Our target was a winged helix DNA-binding protein from an unclassified Oscillospiraceae bacterium. The site was a broad, mostly helical surface mixing hydrophobic patches with charged side chains, and the binder was a 63-residue miniprotein with four helices. Every structure and binding outcome here was predicted by computation, and none was measured.

The target's sequence: MEMGARGALVEFNRICKENNEIYHGVTRALGLTDCAFWILYTLRESEGEYTQRDLCAVLCEPKQTVNSALKKLEQEGLLELRPMSDKRSKRVHLTVRGRHLASQTVDLVLEAEYDSIGELSAKEQSNLLYLYKKYTRLLAFHMGKLTEALEEEKEKKKHED

The starting binder: MTLAEFIRSLLDEADDDPREAFLIALRRAARGDGDEPSDLALRFIFSVMRRNGPRFLRRIFRR

Backbone model:
Amino acid sequence: MEMGARGALVEFNRICKENNEIYHGVTRALGLTDCAFWILYTLRESEGEYTQRDLCAVLCEPKQTVNSALKKLEQEGLLELRPMSDKRSKRVHLTVRGRHLASQTVDLVLEAEYDSIGELSAKEQSNLLYLYKKYTRLLAFHMGKLTEALEEEKEKKKHED
Amino acid sequence: MTLAEFIRSLLDEADDDPREAFLIALRRAARGDGDEPSDLALRFIFSVMRRNGPRFLRRIFRR
């Protein structure tokens, strides 16, 4: 059973879609919107402090969408937005209630993720990480070249007048 | 530097546009500077793509 590169890409994209649907189903079962879930997930997964700006980048969502989700979570007493010295952005901190909610939602998902990868052998884990990182590098390289070519076309158009 | 600090530098360059920050990260990875700066770009790209699924890149490049 051989796959060409096109067939491998189609299958890879189908698997990725299936994985996203698994997460979407879990977030609905937890009673969270996708945006709220991924905000909480990001805050629990990472040891660093995140600002509103950082969350917009990680979620790759417009500022208004993320700010609406953050405002709702703040109104529910789950997080606080603390001003920074530059006042352009605010640091996001989970409250005691927010940490408790995360322990009953996001942390269950993290444990399921640990259990899932833990059923792979050490070699299987290493191969998965190696290949996923390798493919991500190749994708970033080729898409980055496309991005540079598009930027160069924009500059040429500026000079054609 | 931390991932969060790296993300902030992308946003500064992108004038707070998350789509542009992602495109800048792609270009940094394409220039192939070696292990450490490209590792942060790859970690950021991976985190964004993980959330957004297989059709995300089509959305990013559609005009």

Each trial made substitutions in the parent sequence, meaning the best design up to that point.

## Trial 1

We begin with A29E+R51I, which was predicted to enhance affinity. On binder helix 2, E29 packed against target A140, which alanine had only grazed. On helix 3, I51 kept arginine's contact with target W38 and added V58, plausibly suiting that hydrophobic patch. Both substitutions were carried forward.

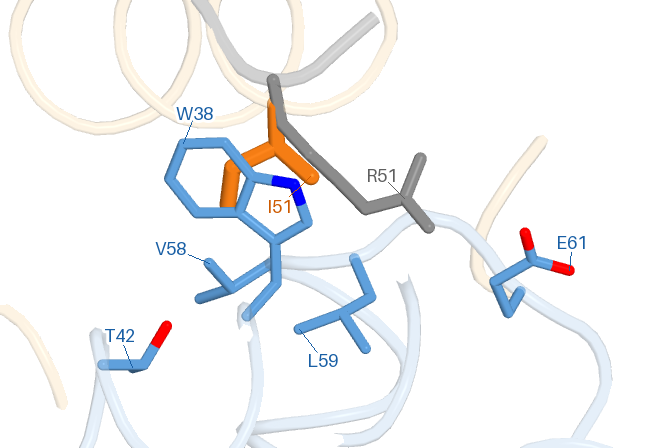
R51I beside target W38, V58 and L59, with the old side chain gray, the new one orange and target residues blue. Only one of the repeated predictions is pictured each time, with dashes for its possible hydrogen bonds; a bond that most other predictions lack is treated as absent in the text.

## Trial 2

With L26T+L42A, predicted binding deteriorated sharply. L26 on helix 2 had rested on target A140, and L42 on helix 3 on K133, T136 and R137. The variant could not be placed reliably, perhaps because both replacements offered less hydrophobic surface.

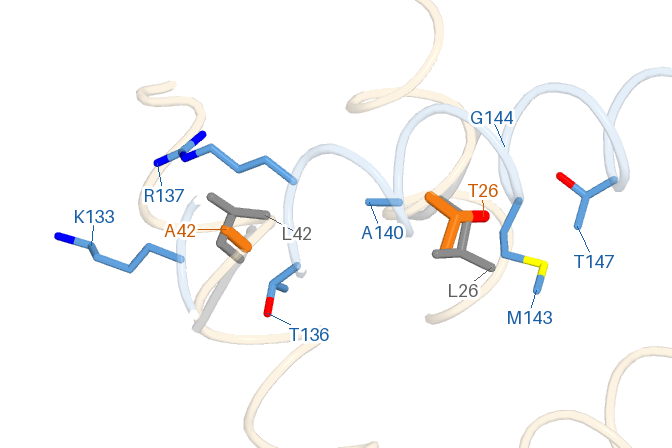
L26T+L42A near target K133, T136, R137 and A140.

## Trial 3

After A30I+P37D, modelled binding moved far downward. A30 on helix 2 had nestled against target F141, G144 and K145; isoleucine met R137 instead, and binder R27 lost its packing on target T147 and E148. That suggested too little room for isoleucine. On helix 3, D37 lost proline's faint contact with target R137.

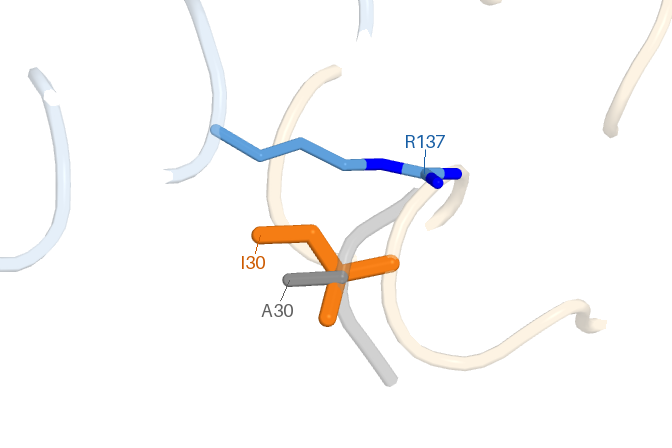
A30I near target R137, with the old binder laid onto the new pose.

## Trial 4

E29A+F46I came out neutral in the prediction. On helix 3, I46 kept phenylalanine's contact with target Y132 and added T136, but A29 loosened on target A140 and binder L57 left target M143. Gains and losses may have cancelled, and the parent sequence stayed.

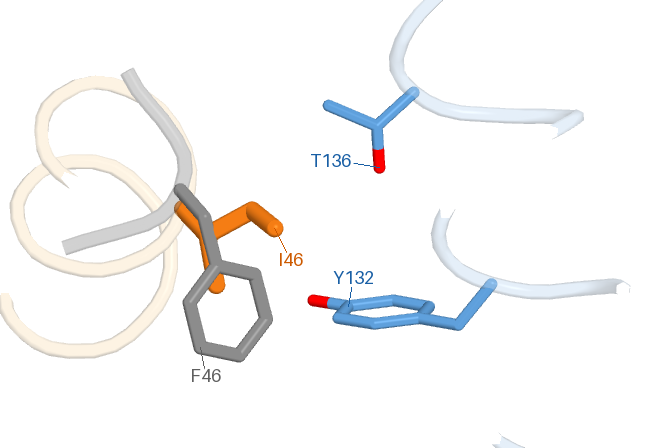
F46I beside target Y132 and T136.

## Trial 5

P18I+P37M left a much weaker predicted binder, with no dependable pose. P18 on helix 2 had packed on target C56 and C60, while P37 had only brushed R137. Either proline may have helped shape the start of its helix.

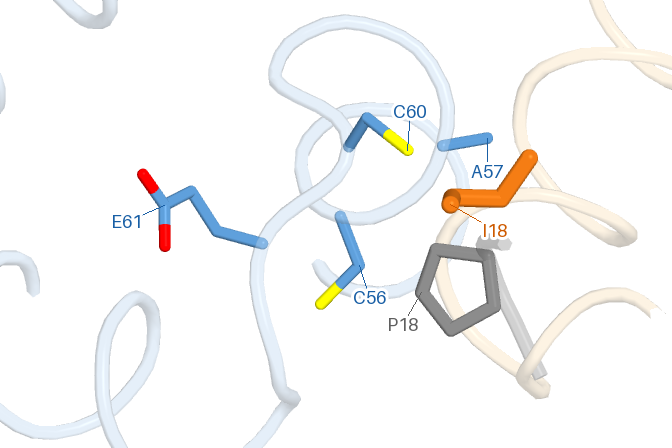
P18I near target C56 and C60, with the variant laid onto the earlier pose.

## Trial 6

L11Y+L42E+F46K made for a far worse binder in the model, which found no convincing arrangement. L11 on helix 1 had packed on target R53 and A57. Tyrosine added bulk there, while the other substitutions put charges where hydrophobic side chains had covered target Y132 and T136. Any of these could have been responsible.

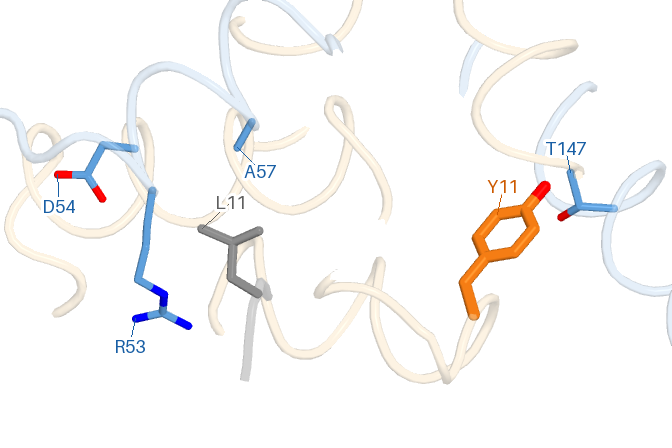
L11Y near target R53 and A57, with the variant laid onto the earlier pose.

## Trial 7

The prediction for A4L+F61L was enhanced affinity. On helix 1, A4 had scarcely reached target E49 and D54, whereas leucine packed on G48, Y50 and D54. On helix 4, L61 only skimmed target M143, L146, T147 and L150, where phenylalanine had packed. The added packing at position 4 was the likelier explanation, but both joined the parent sequence.

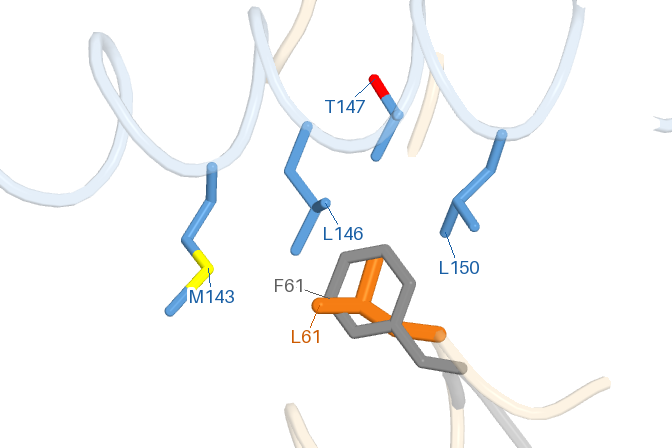
F61L beside target M143, L146, T147 and L150.

## Trial 8

For L11F+L42E, computed binding deteriorated greatly. F11 added target C56 to leucine's contacts, but binder P18 lost that same residue, hinting at crowding. E42 kept only target R137, giving up K133 and T136. Even between basic residues, glutamate seemed a poor stand-in for leucine.

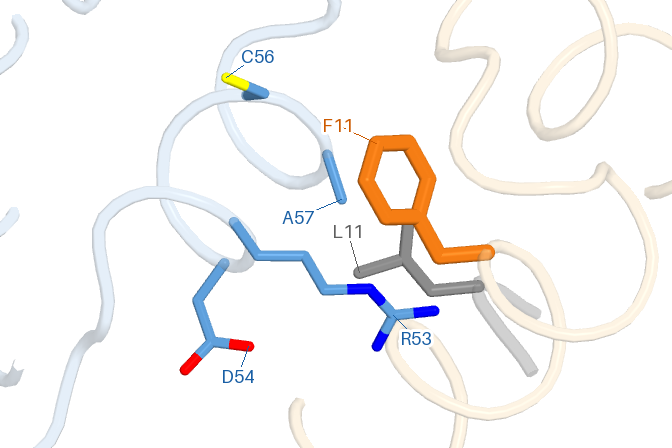
L11F beside target R53, C56 and A57.

## Trial 9

E29A+F46I returned on the newer parent sequence, and modelled binding moved upward. A29 traded glutamate's salt bridge to target R137 and packing on A140 for a backbone hydrogen bond to R137. I46 again added target T136. Both were kept. The contacts did not clearly explain the difference from trial 4, but the surrounding sequence apparently mattered.

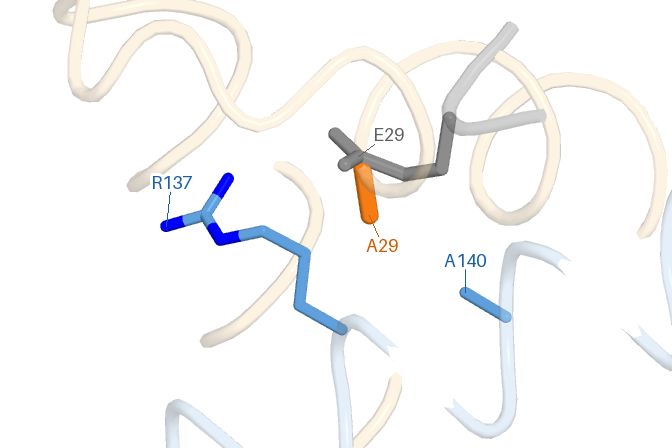
E29A near target R137 and A140.

## Trial 10

L26V+G34N was predicted to be neutral, and the parent sequence stood. V26 held target A140 and also reached M143, while N34, in a loop, lost glycine's slight contact with target R137. Valine resembles threonine in shape, so comparison with trial 2 hinted that position 26 preferred a nonpolar side chain.

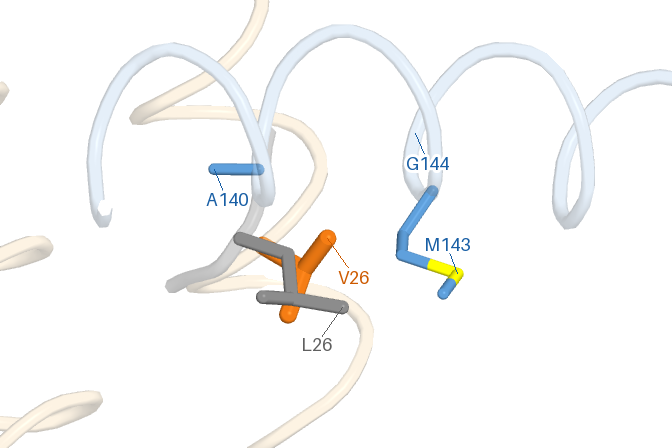
L26V beside target A140 and M143.

## Trial 11

F6T+E20R+A30G gave a stronger predicted binder, and all three were retained. Neither position 6 on helix 1 nor position 20 on helix 2 steadily touched the target, before or after. G30 gave up alanine's packing on target F141, yet binder L26, R27 and R31 gained contacts with target M143, G144 and E148, respectively. Removing a methyl group may have let helix 2 settle closer.

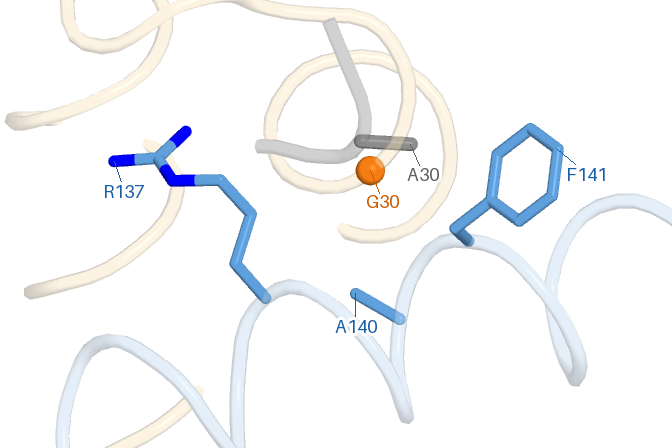
A30G near target R137, A140 and F141.

## Trial 12

G30A+I46F made for a worse binder, by the model's account. A30 packed on target A140 and F141, but binder L26 lost target M143, and R27 lost G144 and E148. F46 touched the same target residues as isoleucine, so suspicion fell on alanine propping helix 2 away.

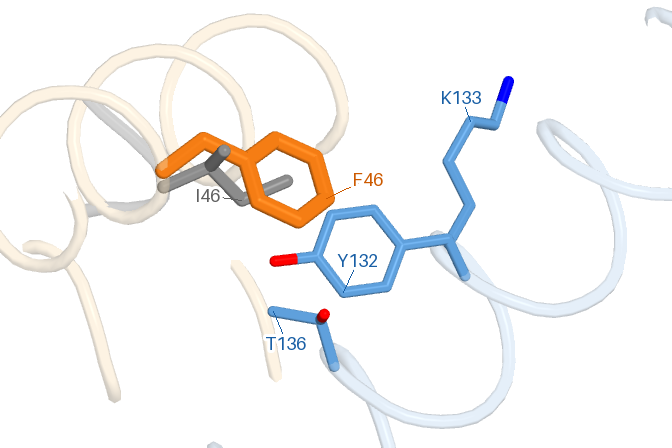
I46F beside target Y132, K133 and T136.

## Trial 13

L26N+I51R was predicted to reduce affinity severely, and no trustworthy pose emerged. L26 had covered target A140 and M143, and I51 had covered W38 and V58. Polar side chains on both hydrophobic patches were presumably too costly to bury.

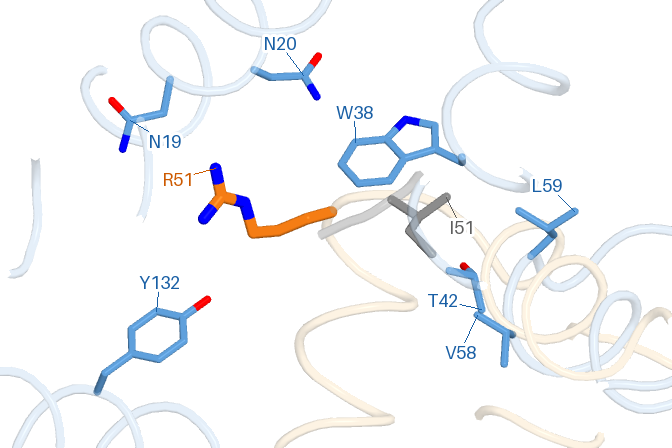
I51R near target W38 and V58, with the variant laid onto the earlier pose.

## Trial 14

With R27E+I51A, binding was expected to deteriorate. R27 on helix 2 had packed on target G144 and E148, hydrogen-bonded to T147 and formed a salt bridge with E151. Glutamate kept none of this, likely repelled by that acidic stretch. A51 still touched target W38 but no longer reached V58.

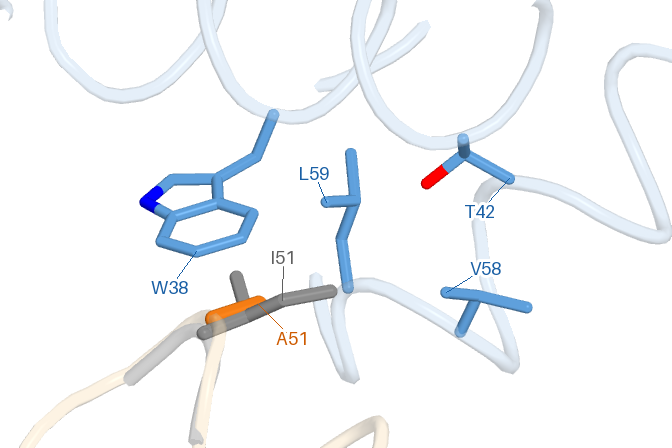
I51A near target W38 and V58.

## Trial 15

After D16Q+P54M, predicted binding moved downward. Both positions lay in binder loops. Uncharged Q16 still packed on target R53 but lost aspartate's salt bridges to R53 and R88, and binder D12 lost its bridge to R53 too. M54 touched target C16 in place of proline's K17 and N20.

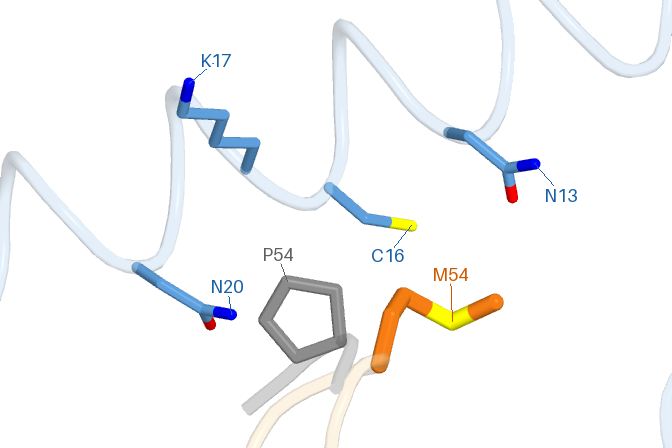
P54M near target C16, K17 and N20.

## Trial 16

G30P+N52R was strongly detrimental in the model. On helix 3, R52 kept asparagine's hydrogen bond to the backbone of target L59, added one to that of C60 and formed a salt bridge with E61. But as P30 packed on target A140 and F141, the helix 2 contacts gained in trial 11 vanished. Proline, which cannot donate a backbone hydrogen bond, may have distorted that helix.

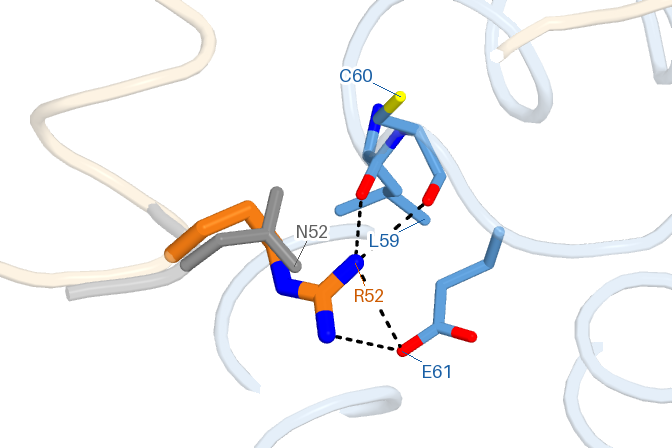
N52R beside target L59, C60 and E61.

## Trial 17

D16Q+G34D left a weaker binder, as computed. Q16 again lost the salt bridges to target R53 and R88, and binder D12 again let go of R53. D34 made no lasting contact, although glycine had grazed target R137. The repeated pattern pointed to the value of negative charge at position 16.

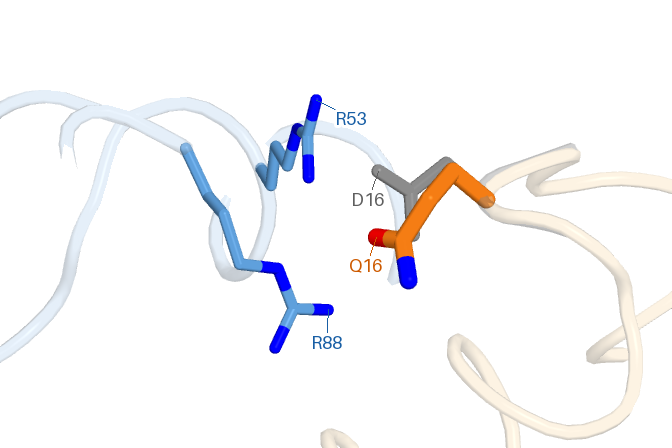
D16Q beside target R53 and R88.

## Trial 18

L4P+G30A made for a worse predicted binder. P4 kept target Y50 but gave up leucine's packing on G48 and D54. A30 rested on target F141, and once more binder R27 and R31 lost contacts around target G144 and E148. Either change could have accounted for the decline.

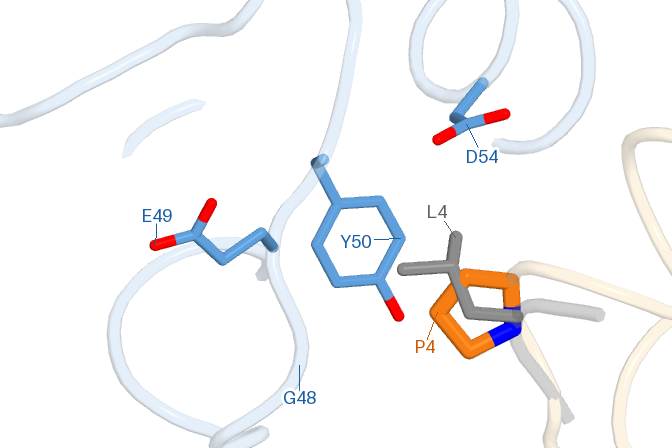
L4P near target G48, Y50 and D54.

## Trial 19

G30A+I51R+L61F was predicted to reduce affinity. R51 kept target W38 and V58, adding a hydrogen bond to T42 and a salt bridge to E45, and F61 added target M143. Yet with A30 back on target F141, binder R27 lost target G144 and R31 lost E148. The new contacts apparently did not compensate.

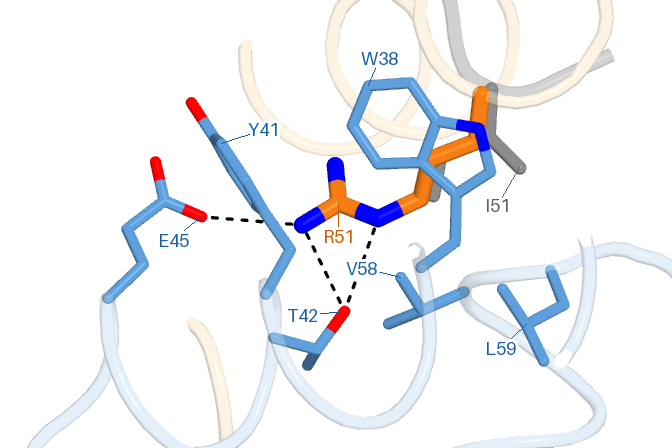
I51R beside target W38, T42, E45 and V58.

## The design and the target's preferences

The best design came from trial 11 and was predicted to bind far better than the start, with a confidently modelled interface. It carried A4L+F6T+E20R+A30G+F46I+R51I+F61L.

Its sequence: MTLLETIRSLLDEADDDPRRAFLIALRRAGRGDGDEPSDLALRFIISVMRINGPRFLRRILRR

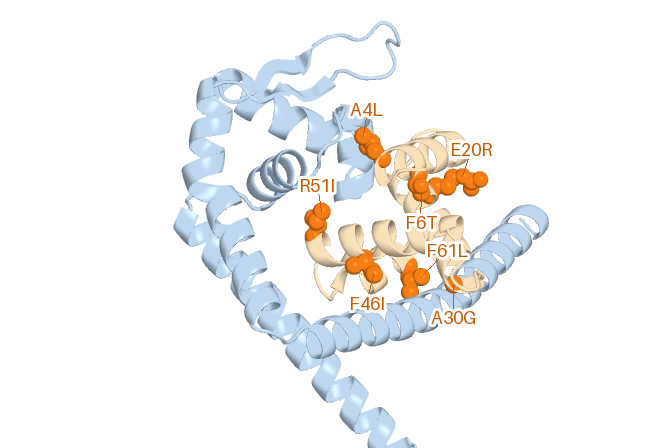
The final complex, with the target pale blue, the binder pale orange and side chains that differ from the start as orange spheres.

So what did this target want? Substitutions always came in groups, so preferences at single positions remain inferences. The predictions favored aliphatic side chains at the main packing sites: binder L4 on target Y50, L11 on R53 and A57, leucine or valine at 26 on A140 and M143, L42 and I46 around T136, and I51 on W38 and V58. They also favored keeping binder P18 against target C56 and C60.

They favored complementary charges too, with binder D12 and D16 facing target R53 and R88, and binder R27 and R31 facing target E151 and E148. At position 30 they favored glycine, apparently because it let helix 2 lie close.

The changes to avoid, by these predictions, were bulk or proline at binder position 30, aromatic rings at 11, polar side chains at 26, shrinking or charging 42 and 51, and removing or reversing the charges at 16 and 27.